The starting design was a nanobody of 125 residues, modelled against a Zn-ribbon domain-containing OB-fold protein from Nitrospirota.

Target sequence: MARKKKEPRPDVVPFEIPDRIEMNYRYSYGGISPFFRAIKEEANLLGSRCARCKKTYLPPRINCSQCYRPTKWVPLGNEGTVITCTTVYYATSRFFSKTPFVCAYIRVDGADTLLLQNIILDDVTQARPGIRVRALFRPERKGEMADFYFVPV

Starting nanobody: DVQLVESGGGLVQPGGSLRLSCAASGRSLGFHFNGWFRQAPGKEREFVVAIDINDDTKDAVSLEGRFTISRDNAKNTVYLQINSLRPEDTAVYYCASSRGIVEDLSGFRRIVAYWGQGTLVTVSS

Predicted complex (target, then binder):
């Protein structure tokens, strides 16, 4: 039996994040708002999966990059493998004032794409491709990428 | 804190229909397992129907599709539509919700963290 389909995305509500960037903007993450809300409210990495292509995205995509069909939300774990990384010796970000730190592309278990995020470790020389990492979420979260980081397992 | 409040129970005749509501406060329902369970006198609480973050639903096979769940995230409310009521459907119906995000309903009983107080449905002959 064919179903009538609503055109609008059901249950996705725009999510405003106040942030301090000298001019104070309000913005919406649009269709990927559930990803950031899952970080804020649940301390969970929420991916998206194309059932047709069997591909799981993290960061999520609203539509599959191969077949363009809508994806479905899937919660993922918090462990992954570093695929590539670099040490950053100079940064002006108000979120990470201490240098050096490590920035990495991480494949979270269950995802078929890479997530760019910081790794925090005592000795930055120990960060290299292939190490196992896990996500840690800050106790106070605002619904943004700075709410979590990775540490060696 | 999370509260779930059921309403809409009552006395109905066999073959009739009834719609139960579960209003939530303390958090948004859209991320979580939302479901209905029931408990007949002298029996254990049993699963009826649930809905996940993707609006995928699962119902108890023994209920033959007579129970349908829906969700209105704007009203933060979950509904249970009960059709073709039978005397054996007489039970207290409980709204349930999980603590975490759920996309797979296979483990629903173990993931329930919050229960409503229940609403009584009585089907008389």
């Amino acid at each position: 039996m064919a179903r009538k389909k609503k055109e609008p995305r059901p249950d996705v509500v725009p999510f405003e994040i106040p942030d301090r960037i000298e001019m104070n903007y309000r913005y919406s993450y649009g269709g990927i708002s559930p990803f950031f809300r899952a970080i804020k409210e649940e301390a969970n990495l929420l991916g998206s999966r194309c059932a047709r292509c069997k591909k799981t995205y993290l960061p999520p995509r609203i539509n599959c990059s191969q077949c363009y069909r809508p994806t479905k939300w899937v919660p993922l774990g918090n462990e992954g493998t570093v695929i590539t990384c670099t040490t950053v010796y100079y940064a002006t970000s108000r979120f990470f004032s201490k240098t050096p730190f490590v920035c990495a592309y991480i494949r979270v278990d269950g995802a078929d794409t890479l997530l760019l995020q910081n790794i925090i470790l005592d000795d930055v020389t120990q960060a290299r491709p292939g190490i196992r990492v896990r996500a840690l979420f800050r106790p106070e979260r605002k619904g943004e990428m700075a709410d979590f980081y990775f540490v060696p397992v | 804190d999370v509260q779930l409040v059921e309403s809409g129970g009552g006395l109905v005749q066999p073959g009739g229909s009834l719609r139960l509501s579960c209003a939530a406060s303390g958090r948004s329902l859209g991320f979580h397992f939302n479901g209905w369970f029931r408990q007949a006198p002298g029996k254990e609480r049993e699963f009826v129907v649930a809905i996940d973050i993707n609006d995928d639903t699962k119902d108890a096979v023994s209920l033959e599709g007579r129970f349908t769940i829906s969700r209105d995230n704007a009203k933060n409310t979950v509904y249970l539509q009960i059709n073709s009521l039978r005397p054996e459907d007489t039970a207290v119906y409980y709204c349930a919700s999980s603590r975490g995000i759920v996309e797979d309903l296979s483990g629903f009983r173990r993931i329930v963290a919050y229960w409503g107080q229940g609403t009584l449905v009585t089907v008389s002959s």

Residues are numbered sequentially along each chain, without an antibody numbering scheme. All structures were computed rather than measured, as was every verdict on whether a change helped, harmed or maintained binding.

In CDR1, F31 lay against the target's helical residues P34, R37, A38 and E41, while H32 hydrogen-bonded to target E42. CDR2 met the target's strands: I53 touched L46 and W73, N54 rested against K72 and W73 and hydrogen-bonded to the W73 backbone, and D56 formed a salt bridge with K72. In CDR3, I101 contacted target E42, and E103 lay against target V74 and P75. Each round mutated the running best nanobody and was judged against it.

## Round 1: positions 28 and 54

Mutating S to N at position 28 and N to S at position 54 was computed to be unfavorable. S28 had only grazed target R37, whereas N54 had bonded to the backbone of target W73. The shorter serine may not have reached that partner, but the variant could not be placed reliably.

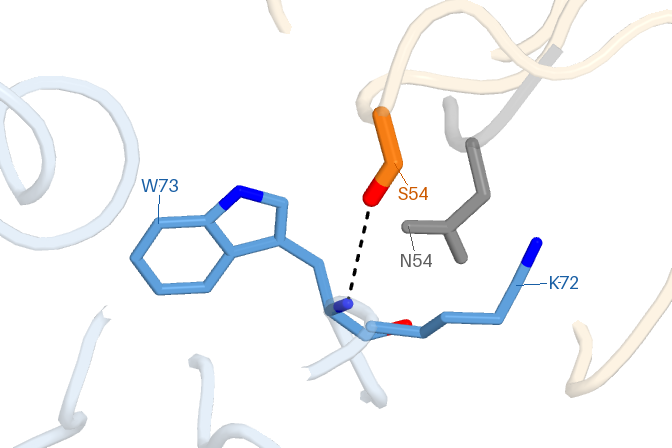
N to S at position 54 beside target K72 and W73, with the old side chain gray, the new one orange and target residues blue. These views use one predicted model apiece and draw its polar contacts as dashes; only those that persist from model to model count as bonds in the text.

## Round 2: positions 31 and 53

With F to W at position 31 and I to Y at position 53, the nanobody was expected to be a much weaker binder. Its pose was uncertain. Both side chains grew, which could have crowded the target's helical face near P34 and its strand surface at L46 and W73.

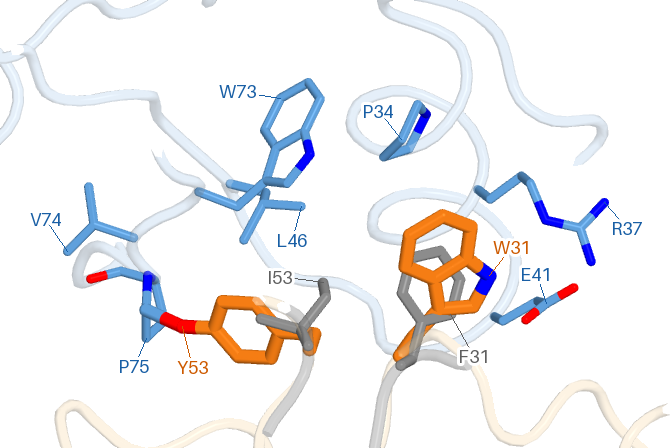
F to W at position 31 and I to Y at position 53, with target P34, R37, E41, L46 and W73.

## Round 3: positions 53, 54 and 103

Changing I to W at position 53, N to Q at position 54 and E to I at position 103 was expected to reduce affinity sharply. No dependable pose emerged. Glutamine's extra carbon might have displaced the amide from the target's W73 backbone, although the added bulk at 53 or the altered contact with target V74 and P75 could equally have been responsible.

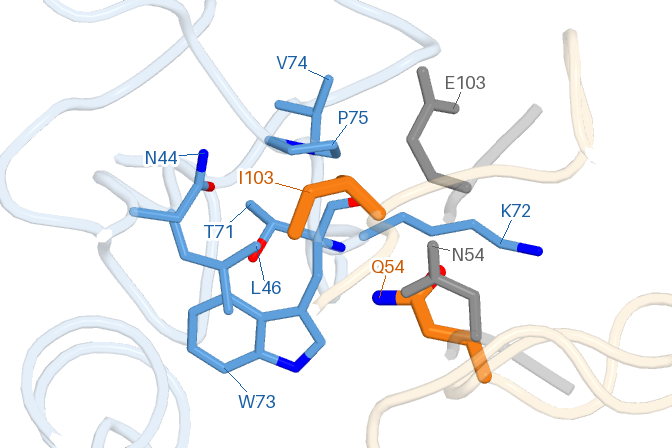
N to Q at position 54 and E to I at position 103, overlaid on the earlier pose near target K72, W73, V74 and P75.

## Round 4: positions 53 and 56

A variant carrying I to V at position 53 and D to V at position 56 was far less likely to bind, by the model. Its placement was unresolved. Valine offered less surface than isoleucine to target L46 and W73, and it could not replace aspartate's charge opposite target K72.

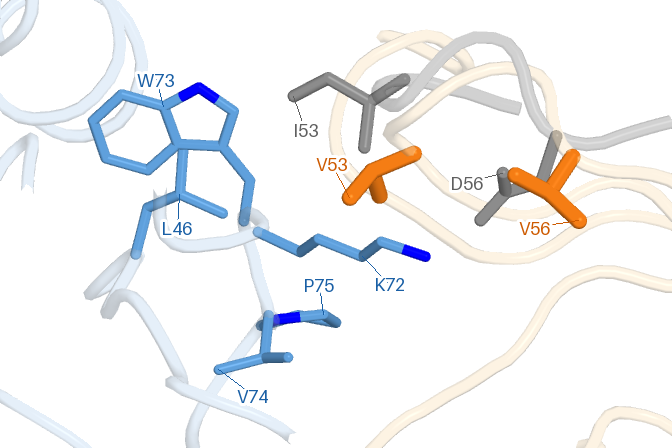
I to V at position 53 and D to V at position 56, with target L46, K72 and W73.

## Round 5: positions 31 and 32

Mutating F to L at position 31 and H to V at position 32 was expected to enhance affinity, and this variant became the running best. L31 kept target P34, R37 and E41 but left A38. V32 touched target E42 without histidine's hydrogen bond, and E103 lost target V74. These losses did not explain the gain, though a smaller, flexible leucine may have fitted the helix more comfortably.

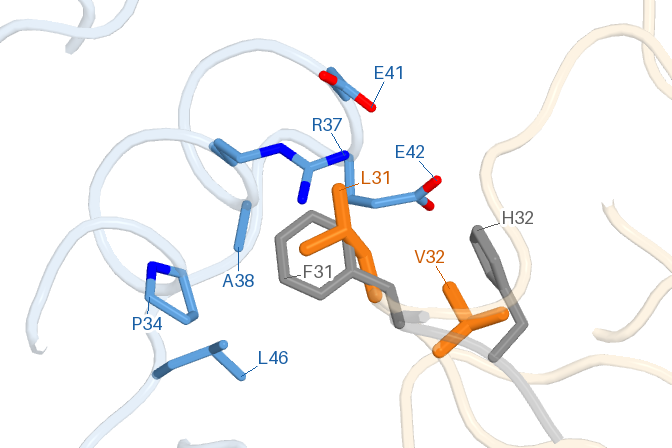
F to L at position 31 and H to V at position 32, with target P34, R37, A38, E41 and E42.

## Round 6: positions 33 and 52

The combination of F to M at position 33 and D to N at position 52 was computed to be favorable and was carried forward. F33 had touched target P75, yet neither new residue held a lasting contact. The benefit may have been indirect, through loop shape, as I101 now reached the target's loop residue N44.

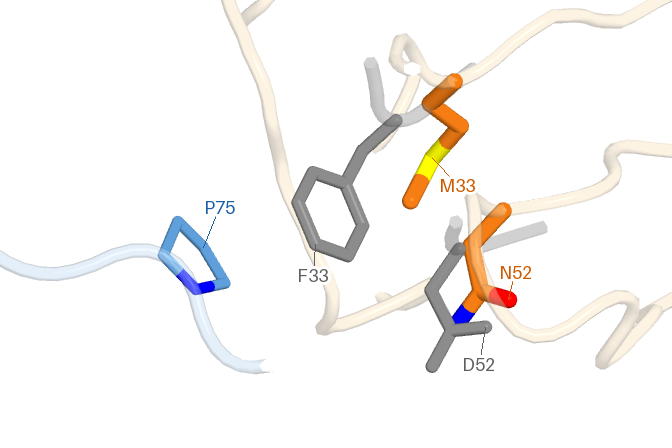
F to M at position 33 and D to N at position 52, with target P75.

## Round 7: positions 53, 54 and 100

Substituting I to Q at position 53, N to G at position 54 and G to Q at position 100 gave what was expected to be a far weaker binder. It had no reliable pose. The mutations put a polar group at the target's hydrophobic L46 and W73, removed the neighboring amide, and added bulk where glycine had brushed target E42.

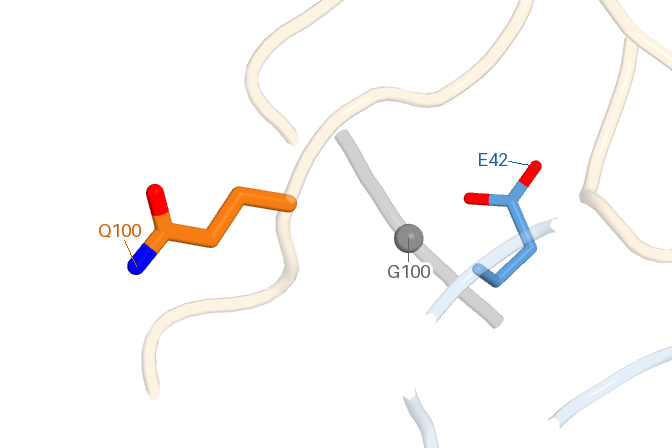
G to Q at position 100, overlaid on the earlier pose near target E42.

## Round 8: positions 28 and 53

Changing S to R at position 28 and I to E at position 53 was computed to be strongly unfavorable. The model could not settle on a placement. In the running best, S28 hydrogen-bonded to target R37, which arginine might have repelled, while glutamate brought a charge to a hydrophobic contact.

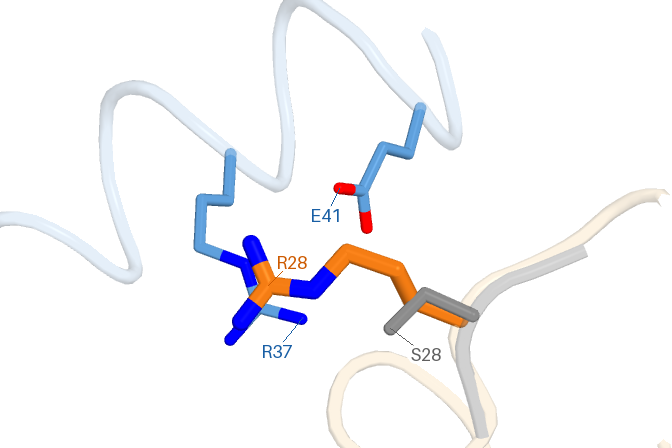
S to R at position 28, overlaid on the earlier pose near target R37 and E41.

## Round 9: positions 54 and 102

After N to Y at position 54 and V to T at position 102, binding was much less likely, by the model. The pose was again doubtful. V102 had only skimmed target P75, so replacing the compact amide at target K72 and W73 with a ring seemed the likelier cause.

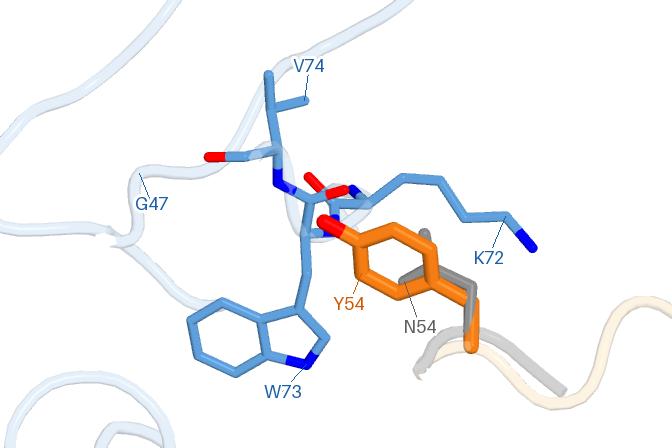
N to Y at position 54, overlaid on the earlier pose near target K72, W73 and V74.

## Round 10: positions 28 and 31

Pairing S to T at position 28 with L to F at position 31 was expected to reduce affinity greatly. T28 preserved the hydrogen bond to target R37. F31, however, exchanged leucine's contacts with target P34 and E41 for one with E42, and I101 lost target N44, suggesting that the ring sat differently on the helix.

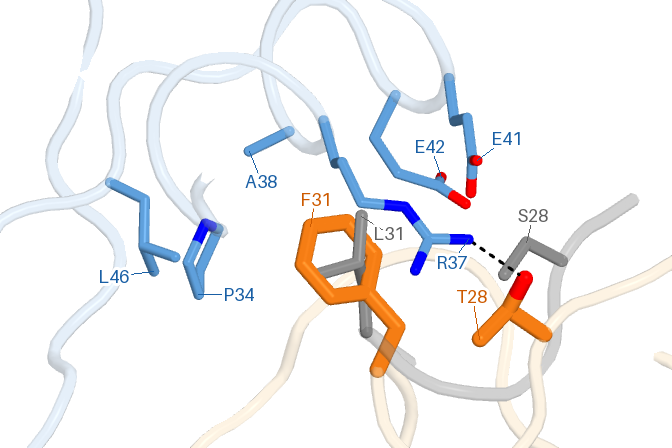
L to F at position 31 and S to T at position 28, with target P34, R37, A38, E41 and E42.

## Round 11: positions 31 and 101

The mutations L to Q at position 31 and I to L at position 101 were computed to be highly unfavorable. No trustworthy pose was found. Glutamine made the helix contact polar, and leucine changed the branching of a side chain that had fitted among target A38, E42, N44 and P75. Either could have mattered.

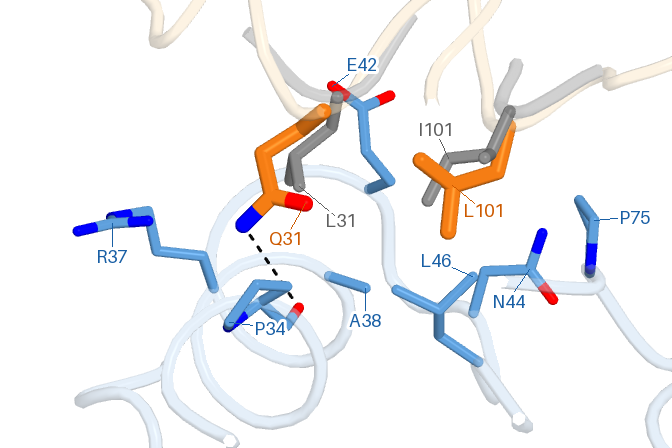
I to L at position 101 and L to Q at position 31, with target P34, R37, A38, E42, N44 and P75.

## Round 12: positions 28 and 102

Introducing S to T at position 28 and V to Y at position 102 was expected to leave affinity about unchanged, so the running best stood. T28 hydrogen-bonded to target E41 instead of R37, G100 gained a backbone hydrogen bond to target E42, and Y102 remained marginal at target P75. This tolerance of threonine pointed toward F31 as the liability in round 10, without isolating it.

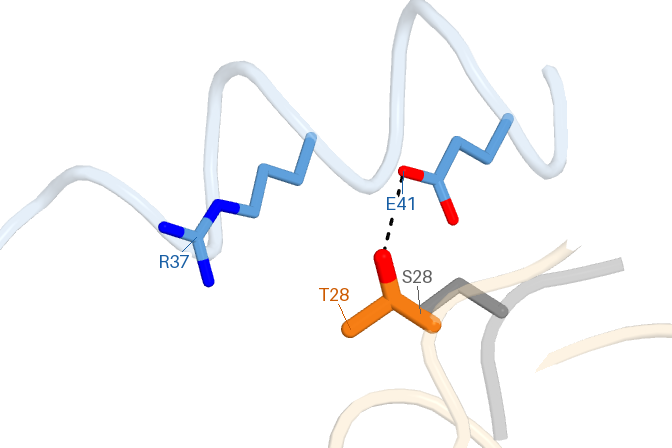
S to T at position 28, with target R37 and E41.

## Round 13: positions 56 and 100

With D to A at position 56 and G to A at position 100, the design was expected to be a much weaker binder. Neither alanine held a contact. The salt bridge to target K72 disappeared, and V32 lost target E42. The missing charge was a plausible cause, as was reduced backbone freedom at 100.

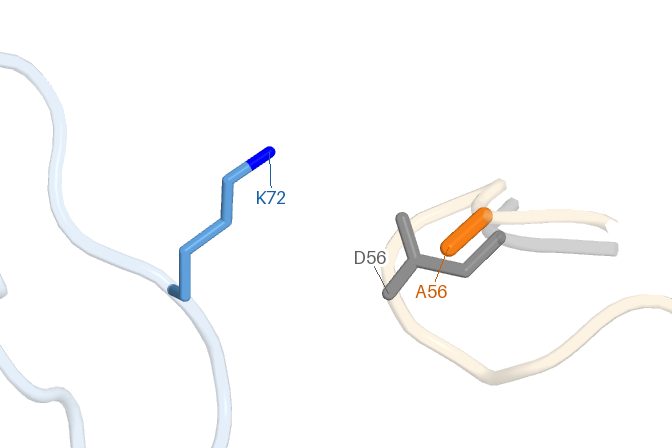
D to A at position 56, with target K72.

## Round 14: positions 101 and 103

Mutating I to F at position 101 and E to W at position 103 made binding far less likely, by the model. The variant could not be positioned with assurance. Both original residues had touched target P75, and the larger aromatics may have overfilled that region.

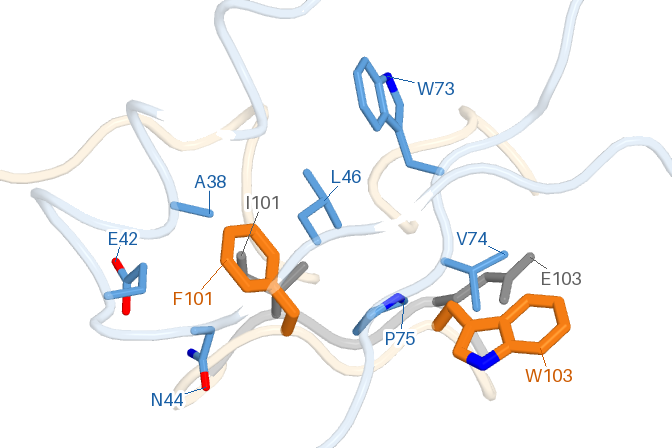
I to F at position 101 and E to W at position 103, with target A38, E42, N44, V74 and P75.

## Round 15: positions 28, 29 and 32

Together, S to G at position 28, L to I at position 29 and V to Y at position 32 were expected to enhance affinity, giving a new running best. G28 hydrogen-bonded to target R37 through the backbone, while I29, like leucine, made no persistent contact. Y32 lay against target E42 and hydrogen-bonded to both E41 and E42, which valine could not do. This may have outweighed the loss of R27's salt bridge to target E42 and of the contacts from I53 and I101 to target L46 and N44, respectively.

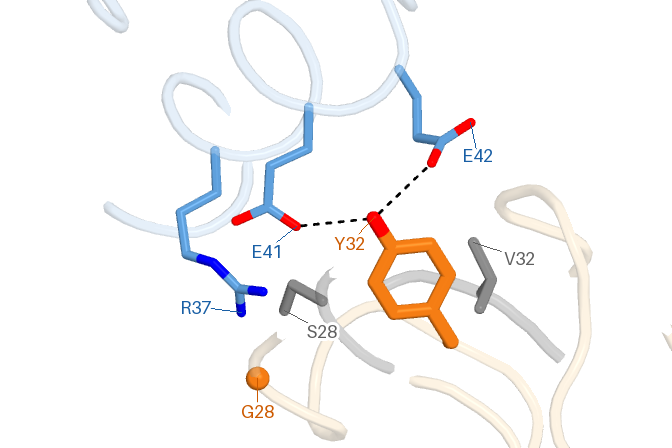
V to Y at position 32 and S to G at position 28, with target R37, E41 and E42.

## Round 16: positions 31 and 32

Changing L to F at position 31 and Y to T at position 32 was computed to be unfavorable. F31 gained target A38 and E42 but lost E41. T32, presumably too short, made none of tyrosine's contacts. G28 and I101 lost target R37 and A38, respectively, and the return of the contacts surrendered in round 15 did not compensate.

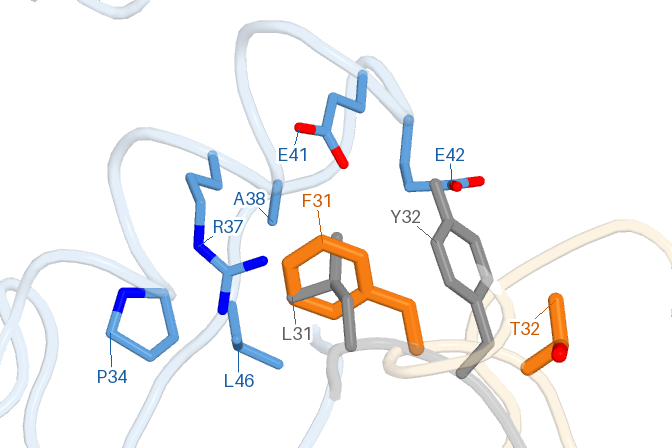
L to F at position 31 and Y to T at position 32, with target P34, R37, A38, E41 and E42.

## The final design

The best design combined the mutations retained from rounds 5, 6 and 15, carrying G28, I29, L31, Y32, M33 and N52. It was expected to be a far stronger binder than the start, although its interface was predicted with only moderate confidence.

Final nanobody: DVQLVESGGGLVQPGGSLRLSCAASGRGIGLYMNGWFRQAPGKEREFVVAININDDTKDAVSLEGRFTISRDNAKNTVYLQINSLRPEDTAVYYCASSRGIVEDLSGFRRIVAYWGQGTLVTVSS

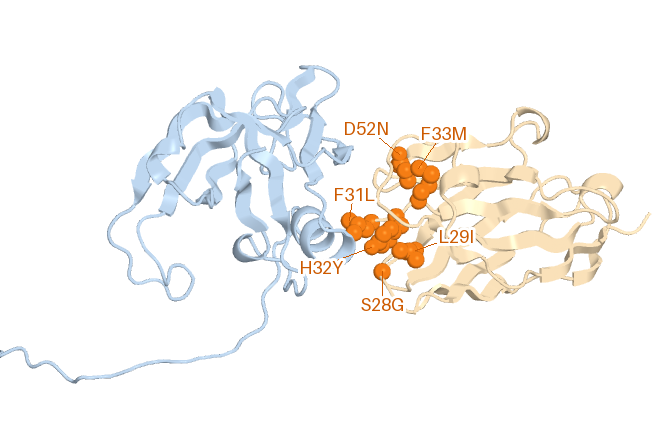
The final complex, with the target pale blue, the nanobody pale orange and side chains that differ from the start as orange spheres.

At the target's helical face, the predictions favored leucine at binder position 31 against P34, R37 and E41, and tyrosine at 32, with the reach to hydrogen-bond to E41 and E42. A small residue at 28 sufficed beside R37. At the target's strands, they favored the original CDR2 contacts: hydrophobic I53 against W73, the short amide of N54 at the W73 backbone, and acidic D56 opposite K72. In CDR3, they favored keeping I101 among target A38, E42 and P75, and E103 against target V74 and P75.

The predictions argued against aromatics or glutamine at binder position 31, larger aromatics at 101 and 103, and every replacement tried at 53, 54, 56 and 100. Because mutations were always made in combination, these preferences remained inferences about individual positions.